The target was a carrier domain-containing protein from an unclassified Limnohabitans, possibly represented by a single domain.

Target sequence: MELIKDNVRNQIASLLQEHMDIDPVLALQDTLFTELHKDFDSLSLLELQLLLEKEFEMEFDGLDRTAKMPTNVSEMADALIREHVLYLQRQAKKQIAKPDKSSESAAG

Starting minibinder, 81 residues: SPDAEARRRRRLRRKKRAYRLLEDAYHRRVERAGLDGEAQARAFEILQENHRAVIATDDEAEFARLVRRGRRELDDFVASQ

The two are predicted to dock like this:
């Protein structure tokens, strides 16, 4: 499944509005997170990450390993799209490496 | 002081929200794995142990580390099944 950046950006803005009371119009203008919310910090990024994992049914792995954390909606969208590709690659490797688990589970 | 109390209340609200999100993530992972009754119960024990550590910390960086550790522990357990 391919994610479209503008759709991802809109979803991020919606989550920021719902969970952090951030104006989505300002968020979509790629205003810095710290300008959108005075207390935006590493915990806020973790919370946003967990919300996105739920929304997109995926798991981030590399965000904590990057040298530069996302600072606005477009950067977060780029990070999510990158992590989603990596997530799908990991899931594909699991299917190849453990096909017997799927076959035996389906035998019922 | 009022400032210290305000910071404390904010930390508690943020911890509560983050814990709910983490618990949600654990439940989705367990459901996706299709674990049976004993394995499912063990997976939820891992969540409970992680939850106690998360509740005990006041440090945001430690909170993030504990979340990542809990996810890794669950993934390791699921892989062993």
């Amino acid at each position: 499944m391919e994610l479209i950046k503008d759709n991802v950006r809109n979803q991020i803005a919606s989550l920021l509005q719902e969970h952090m009371d951030i104006d989505p119009v300002l968020a979509l203008q790629d205003t810095l997170f710290t300008e959108l919310h005075k207390d935006f910090d590493s915990l806020s990024l973790l919370e946003l990450q967990l919300l996105l994992e739920k929304e997109f049914e995926m798991e981030f792995d590399g965000l904590d390993r990057t040298a530069k954390m996302p600072t606005n909606v477009s950067e977060m969208a780029d990070a999510l799209i990158r992590e989603h590709v990596l997530y799908l690659q990991r899931q594909a490797k699991k299917q190849i490496a453990k096909p017997d688990k799927s076959s035996e589970s389906a035998a019922g | 002081s009022p400032d210290a109390e305000a910071r404390r209340r904010r930390r508690l609200r943020r911890k509560k929200r983050a814990y709910r999100l983490l618990e949600d993530a654990y439940h989705r992972r367990v459901e996706r794995a299709g674990l049976d009754g004993e394995a499912q119960a063990r997976a939820f024990e891992i969540l409970q142990e992680n939850h106690r550590a998360v509740i005990a910390t006041d440090d945001e960086a430690e909170f993030a580390r504990l979340v990542r550790r809990g996810r890794r522990e669950l993934d390791d357990f699921v892989a062993s099944q």

The site on the target was a helical, hydrophobic patch of Leu43, Leu46, Leu50 and Leu51, bordered by Lys54 and the acidic Asp41, Glu47, Glu53 and Glu59. The binder faced it with its first and third helices. All structures and binding outcomes described here were computed, and none was measured.

## Variant 1

In the binder's third helix, a substitution of alanine 64 to leucine replaced a residue that only grazed target Leu46. The variant was predicted to bind more tightly than the starting design and became the current lead. Leu64 rested against target Ser42 and Leu46, probably filling space that a methyl group left open. Elsewhere, binder Leu22 met target Leu50, and binder Arg28 approached the like-charged target Lys54.

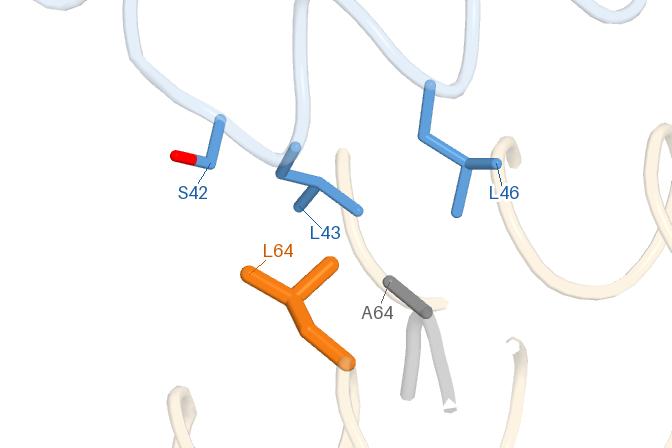
Binder alanine 64 (gray) to leucine (orange), with target Ser42, Leu43 and Leu46 in blue. Throughout, dashed lines are the polar contacts of just the one model drawn; the discussion ignores those that don't recur across predictions.

## Variant 2

This variant changed arginine 29 to asparagine in the first helix, and arginine 71 to asparagine and arginine 72 to phenylalanine in the third. Arg29 and Arg71 had formed salt bridges with target Glu59 and Glu53, respectively, while Arg72 lay near target Arg65. It scored far below the current lead, with no reliable placement on the target. Losing the salt bridges was a plausible cause.

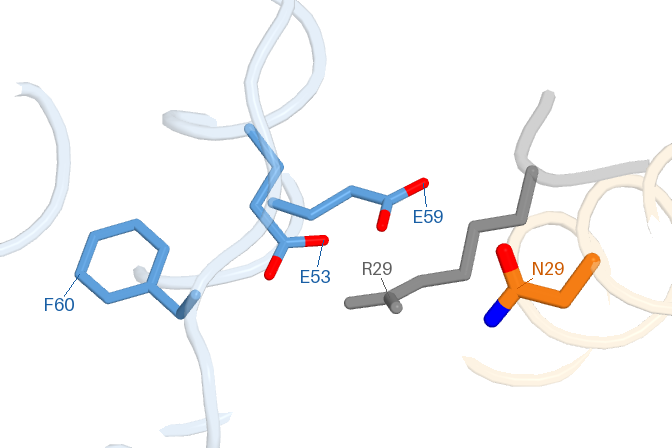
Binder arginine 29 to asparagine, with target Glu53, Glu59 and Phe60.

## Variant 3

The substitutions were arginine 17 to aspartate and arginine 29 to tyrosine in the first helix, and glutamate 60 to tyrosine in the third. Arg17 had engaged target His19 and Glu47, Arg29 had paired with target Glu59, and Glu60 had sat near target Asp41. Predicted binding was much weaker, and the bound arrangement was uncertain. Removing arginines while introducing aspartate near target Glu47 probably suited the acidic surface poorly.

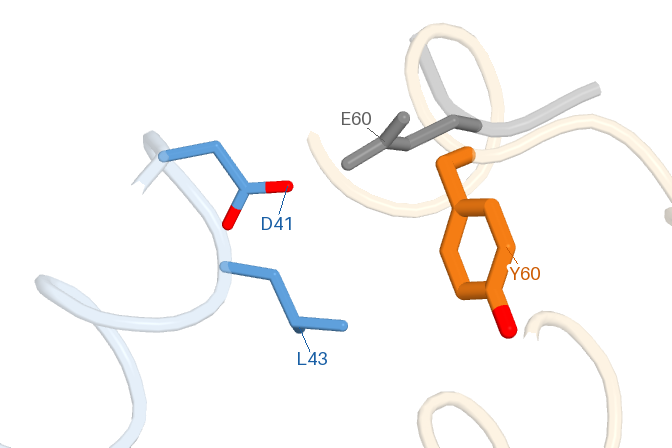
Binder glutamate 60 to tyrosine, with target Asp41 and Leu43.

## Variant 4

Arginine 17 to tyrosine was combined with leucine 21 to glutamine in the first helix. Arg17 had contacted target His19 and Glu47, and Leu21 had lain against target Glu47, Leu50 and Leu51. The pair came out far behind in the prediction, yielding no dependable complex. A polar amide on the target's leucine patch may have been costly, although its effect was not isolated.

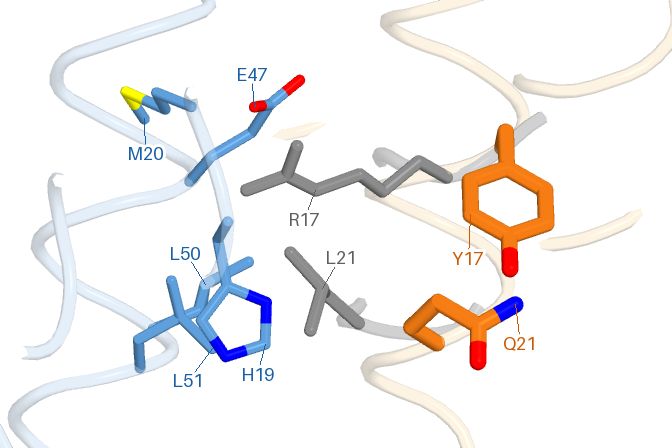
Binder arginine 17 to tyrosine and leucine 21 to glutamine, overlaid on the earlier pose, with target His19, Glu47 and Leu50.

## Variant 5

Alanine 4 to proline, at a position without lasting target contact, accompanied glutamate 60 to glutamine, beside target Asp41. The variant scored above the current lead and replaced it. Gln60 hydrogen-bonded to target Asp41 and touched Ser42, while binder Pro4 stayed off the interface. Exchanging charge repulsion for a hydrogen bond was a likely benefit, though the substitutions were not tested separately.

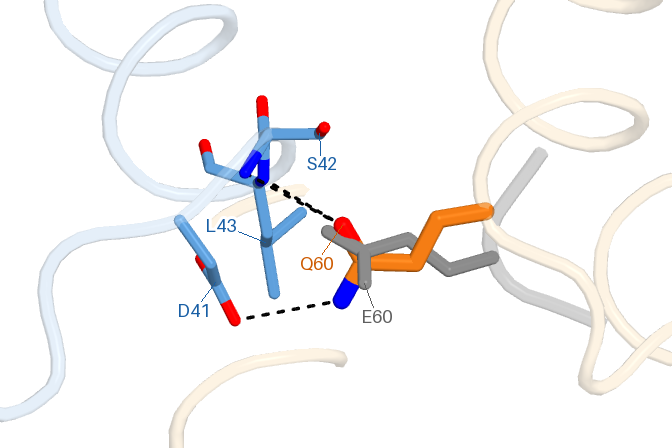
Binder glutamate 60 to glutamine, with the old binder overlaid on the new pose beside target Asp41, Ser42 and Leu43.

## Variant 6

The sole substitution, arginine 17 to lysine, altered a salt-bridge partner of target Glu47. Tighter binding was predicted, and the lysine was carried forward. It hydrogen-bonded to the backbone of target His19 instead of bridging to Glu47. The positive charge was preserved, but the contacts did not explain the gain.

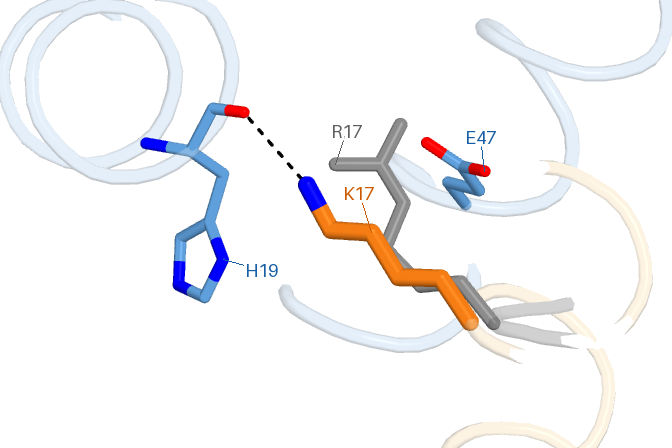
Binder arginine 17 to lysine, with target His19 and Glu47.

## Variant 7

Arginine 7 to alanine and lysine 15 to phenylalanine, in the first helix, joined arginine 71 to phenylalanine. Arg7 had lacked a stable partner, Lys15 had brushed target Leu43, and Arg71 had engaged target Glu53 and the Phe60 backbone. This combination came out ahead in the prediction and was kept. Phe15 settled against target Leu43 and Phe71 against target Leu63, while Ala7 remained unengaged. The added hydrophobic contact may have outweighed the lost polar bonds.

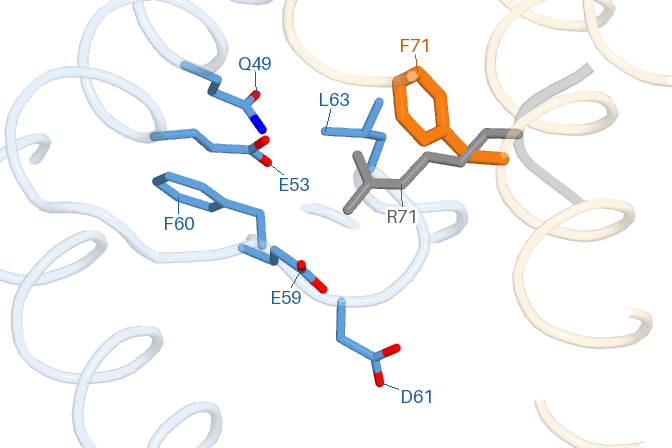
Binder arginine 71 to phenylalanine, with target Glu53, Phe60 and Leu63.

## Variant 8

Here the changes were lysine 17 to serine, arginine 29 to lysine and leucine 64 to serine. Lys17 had lightly touched target Glu47, and Leu64 had covered target Ser42, Leu43 and Leu46. Arg29 had reached target Glu53, Glu59 and the Phe60 backbone. The variant was predicted to bind far more weakly and could not be placed reliably. Keeping a charge at position 29 was not enough, perhaps because lysine bonded differently or serine left the target leucines uncovered.

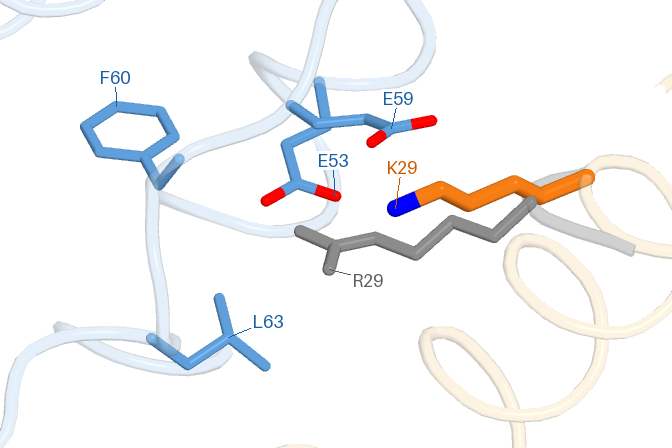
Binder arginine 29 to lysine, overlaid on the earlier pose, with target Glu53, Glu59 and Phe60.

## Variant 9

Arginine 29 to leucine was tested alone. The arginine had formed a salt bridge with target Glu53, leaned on Glu59 and hydrogen-bonded to the Phe60 backbone. The variant scored far below the current lead, and no convincing bound structure emerged. Leucine offers neither charge nor side-chain hydrogen bonds, suggesting that Arg29 anchored this acidic edge and that its loss also contributed in variants 2, 3 and 8.

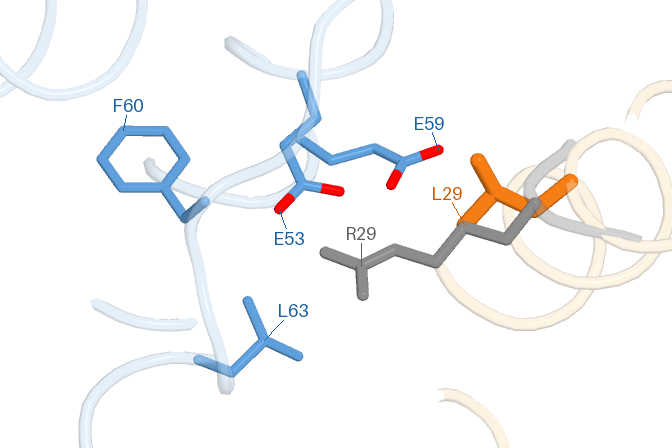
Binder arginine 29 to leucine, overlaid on the earlier pose, with target Glu53, Glu59 and Phe60.

## Variant 10

Leucine 22 to valine and aspartate 24 to glutamate, in the first helix, came with arginine 68 to alanine in the third. The old residues had, respectively, grazed target Leu50, paired with Lys54 and rested on Asp64. The prediction put this variant ahead, making it the current lead. Val22 sat against target Leu50, Glu24 kept the salt bridge, and Ala68 had no lasting contact. The close approach of like charges on binder Arg28 and target Lys54 also disappeared, so both packing and reduced repulsion may have helped.

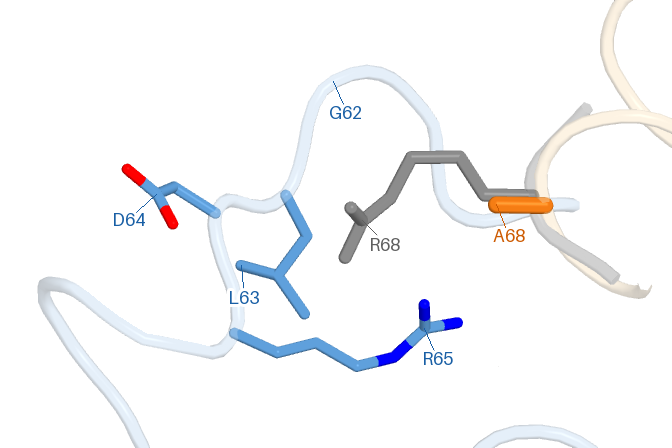
Binder arginine 68 to alanine, with target Leu63, Asp64 and Arg65.

## Variant 11

This variant carried arginine 28 to histidine in the first helix, with phenylalanine 63 to asparagine and leucine 64 to phenylalanine in the third. Arg28 had contacted target Lys54 and the Leu50 backbone, Phe63 had touched target Leu43, and Leu64 had spanned target Ser42, Leu43 and Leu46. It fell far behind in the prediction. His28 and Asn63 held no stable contacts, while Phe64 lay against target Leu46 and Met69. Salt bridges gained by binder Lys17 and Arg72 apparently could not offset the losses, including those around target Leu43.

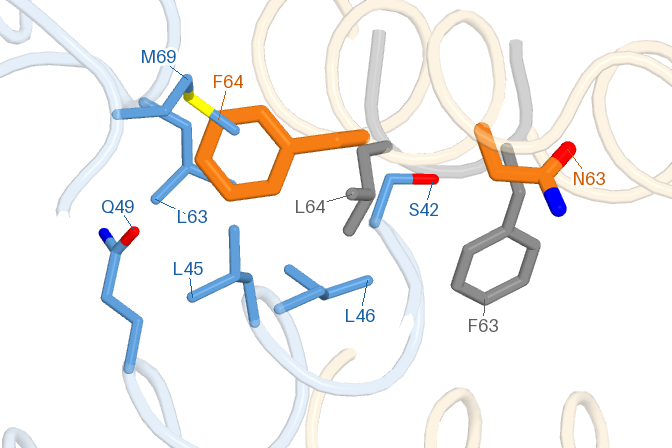
Binder leucine 64 to phenylalanine and phenylalanine 63 to asparagine, with the old binder overlaid on the new pose beside target Ser42, Leu46 and Met69.

## Variant 12

Histidine 51 to arginine, off the interface in the second helix, was paired with phenylalanine 71 to methionine. Phe71 by then only skimmed target Leu50. The variant scored about level with the current lead and was not adopted. Arg51 stayed unengaged, and binder Met71 and Ala68 contacted target Leu63, but binder Glu24 lost its salt bridge. These changes may have cancelled out.

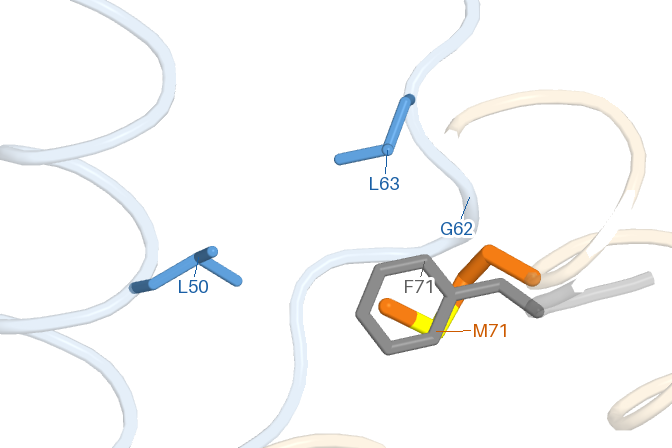
Binder phenylalanine 71 to methionine, with target Leu50, Gly62 and Leu63.

## Variant 13

The first helix received arginine 28 to valine, arginine 29 to asparagine and arginine 32 to glutamine. Together these arginines had contacted target Leu50, Lys54 and Phe60 and formed salt bridges with Glu53 and Glu59. Far weaker binding was predicted, without a trustworthy arrangement of the chains. Neutralizing the cluster probably removed its attraction to the acidic edge, consistent with variant 9.

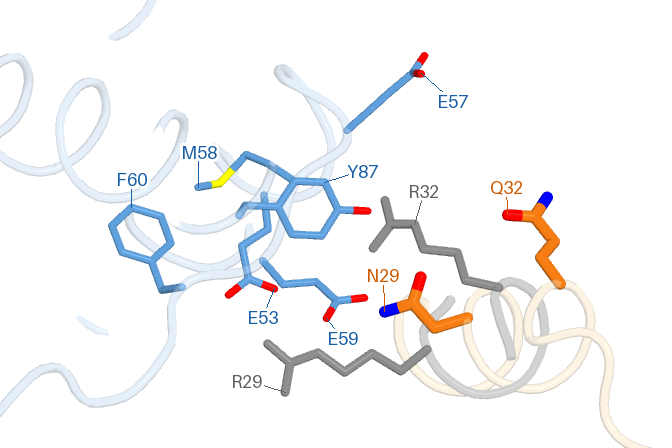
Binder arginine 29 to asparagine and arginine 32 to glutamine, overlaid on the earlier pose, with target Glu53, Glu59 and Phe60.

## Variant 14

Leucine 21 to asparagine replaced a side chain nestled against target Glu47, Leu50 and Leu51. The variant scored below the current lead. Asn21 made only glancing contact with target Glu47 and Leu50, although binder Val67 gained contact with target Leu46. The polar side chain probably covered the hydrophobic patch less well.

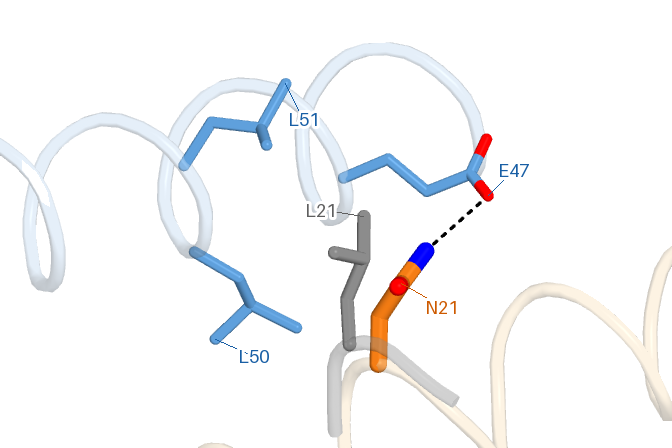
Binder leucine 21 to asparagine, with target Glu47, Leu50 and Leu51.

## Variant 15

Alanine 18 to arginine, in the first helix, was combined with leucine 21 to isoleucine and leucine 64 to methionine. Ala18 had fitted against target Leu43 and Glu47, and both binder leucines had covered the hydrophobic patch. The result came out far behind in the prediction, with its position on the target unresolved. Arginine may have been too bulky for alanine's space, though the reshaped hydrophobic residues could also have contributed.

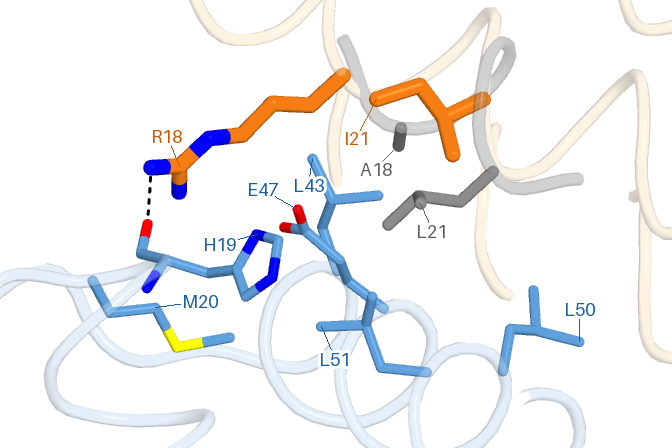
Binder alanine 18 to arginine and leucine 21 to isoleucine, with target Leu43, Glu47, Leu50 and Leu51.

## Variant 16

The substitutions were valine 22 to leucine, glutamine 60 to glutamate and alanine 61 to proline. Val22 had touched target Leu50, Gln60 had engaged target Asp41 and Leu43, and Ala61 had lacked a stable partner. This variant scored far below the current lead. Leu22 still met target Leu50, but Glu60 put a negative charge back beside target Asp41. Binder Arg28 lost its hydrogen bond to the target backbone, and Arg29 its bridge to target Glu59. Repulsion was a plausible cause, and Pro61, though off the interface, may have disturbed the third helix.

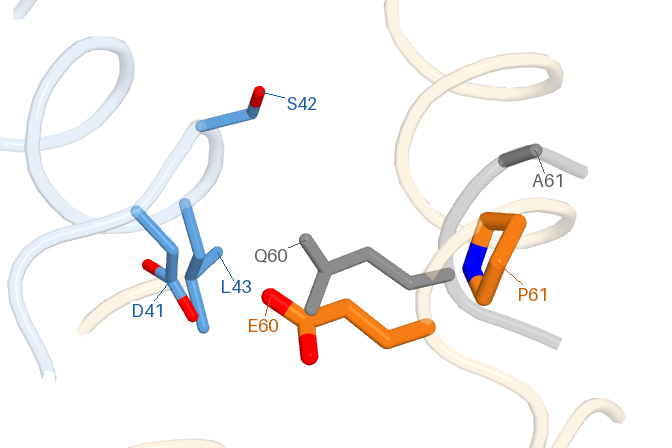
Binder glutamine 60 to glutamate and alanine 61 to proline, with target Asp41, Ser42 and Leu43.

## Final design and target preferences

Variant 10 was the best overall and was predicted to bind far more tightly than the starting design, with a confidently modelled interface. It accumulated the substitutions of variants 1, 5, 6, 7 and 10.

Final sequence: SPDPEAARRRRLRRFKKAYRLVEEAYHRRVERAGLDGEAQARAFEILQENHRAVIATDDQAEFLRLVARGFRELDDFVASQ

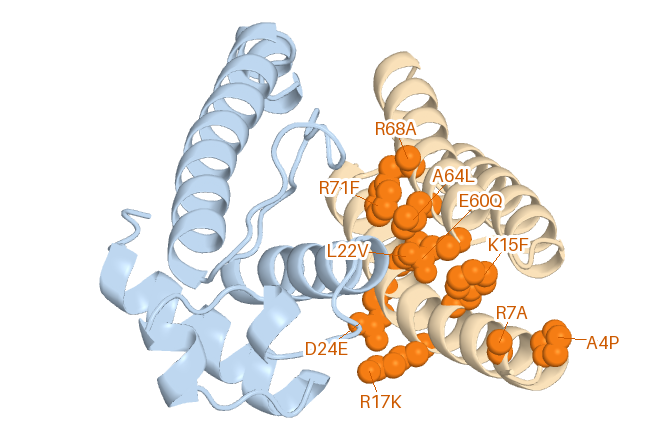
The final complex, with the target pale blue, the binder pale orange and side chains that differ from the start as orange spheres.

The predictions favored hydrophobic cover for the target's leucine patch, supplied by binder Phe15, Ala18, Leu21, Val22, Phe63 and Leu64. Single substitutions supported leucine over asparagine at position 21 and over alanine at 64. The case for keeping position 18 small and position 63 aromatic rested only on combined changes.

Around the patch, the predictions favored complementary polar residues, most clearly binder Arg29 against target Glu53, Glu59 and the Phe60 backbone. Binder Arg28 and Arg32 flanked it, binder Arg14 paired with target Asp41, and binder Glu24 with target Lys54. Lysine was preferred to arginine at binder position 17, and a neutral hydrogen-bonding glutamine appeared to suit position 60. The changes to avoid, on this computed evidence, were replacing Arg29, putting polar side chains on the leucine patch and, less certainly, placing an acid beside target Asp41.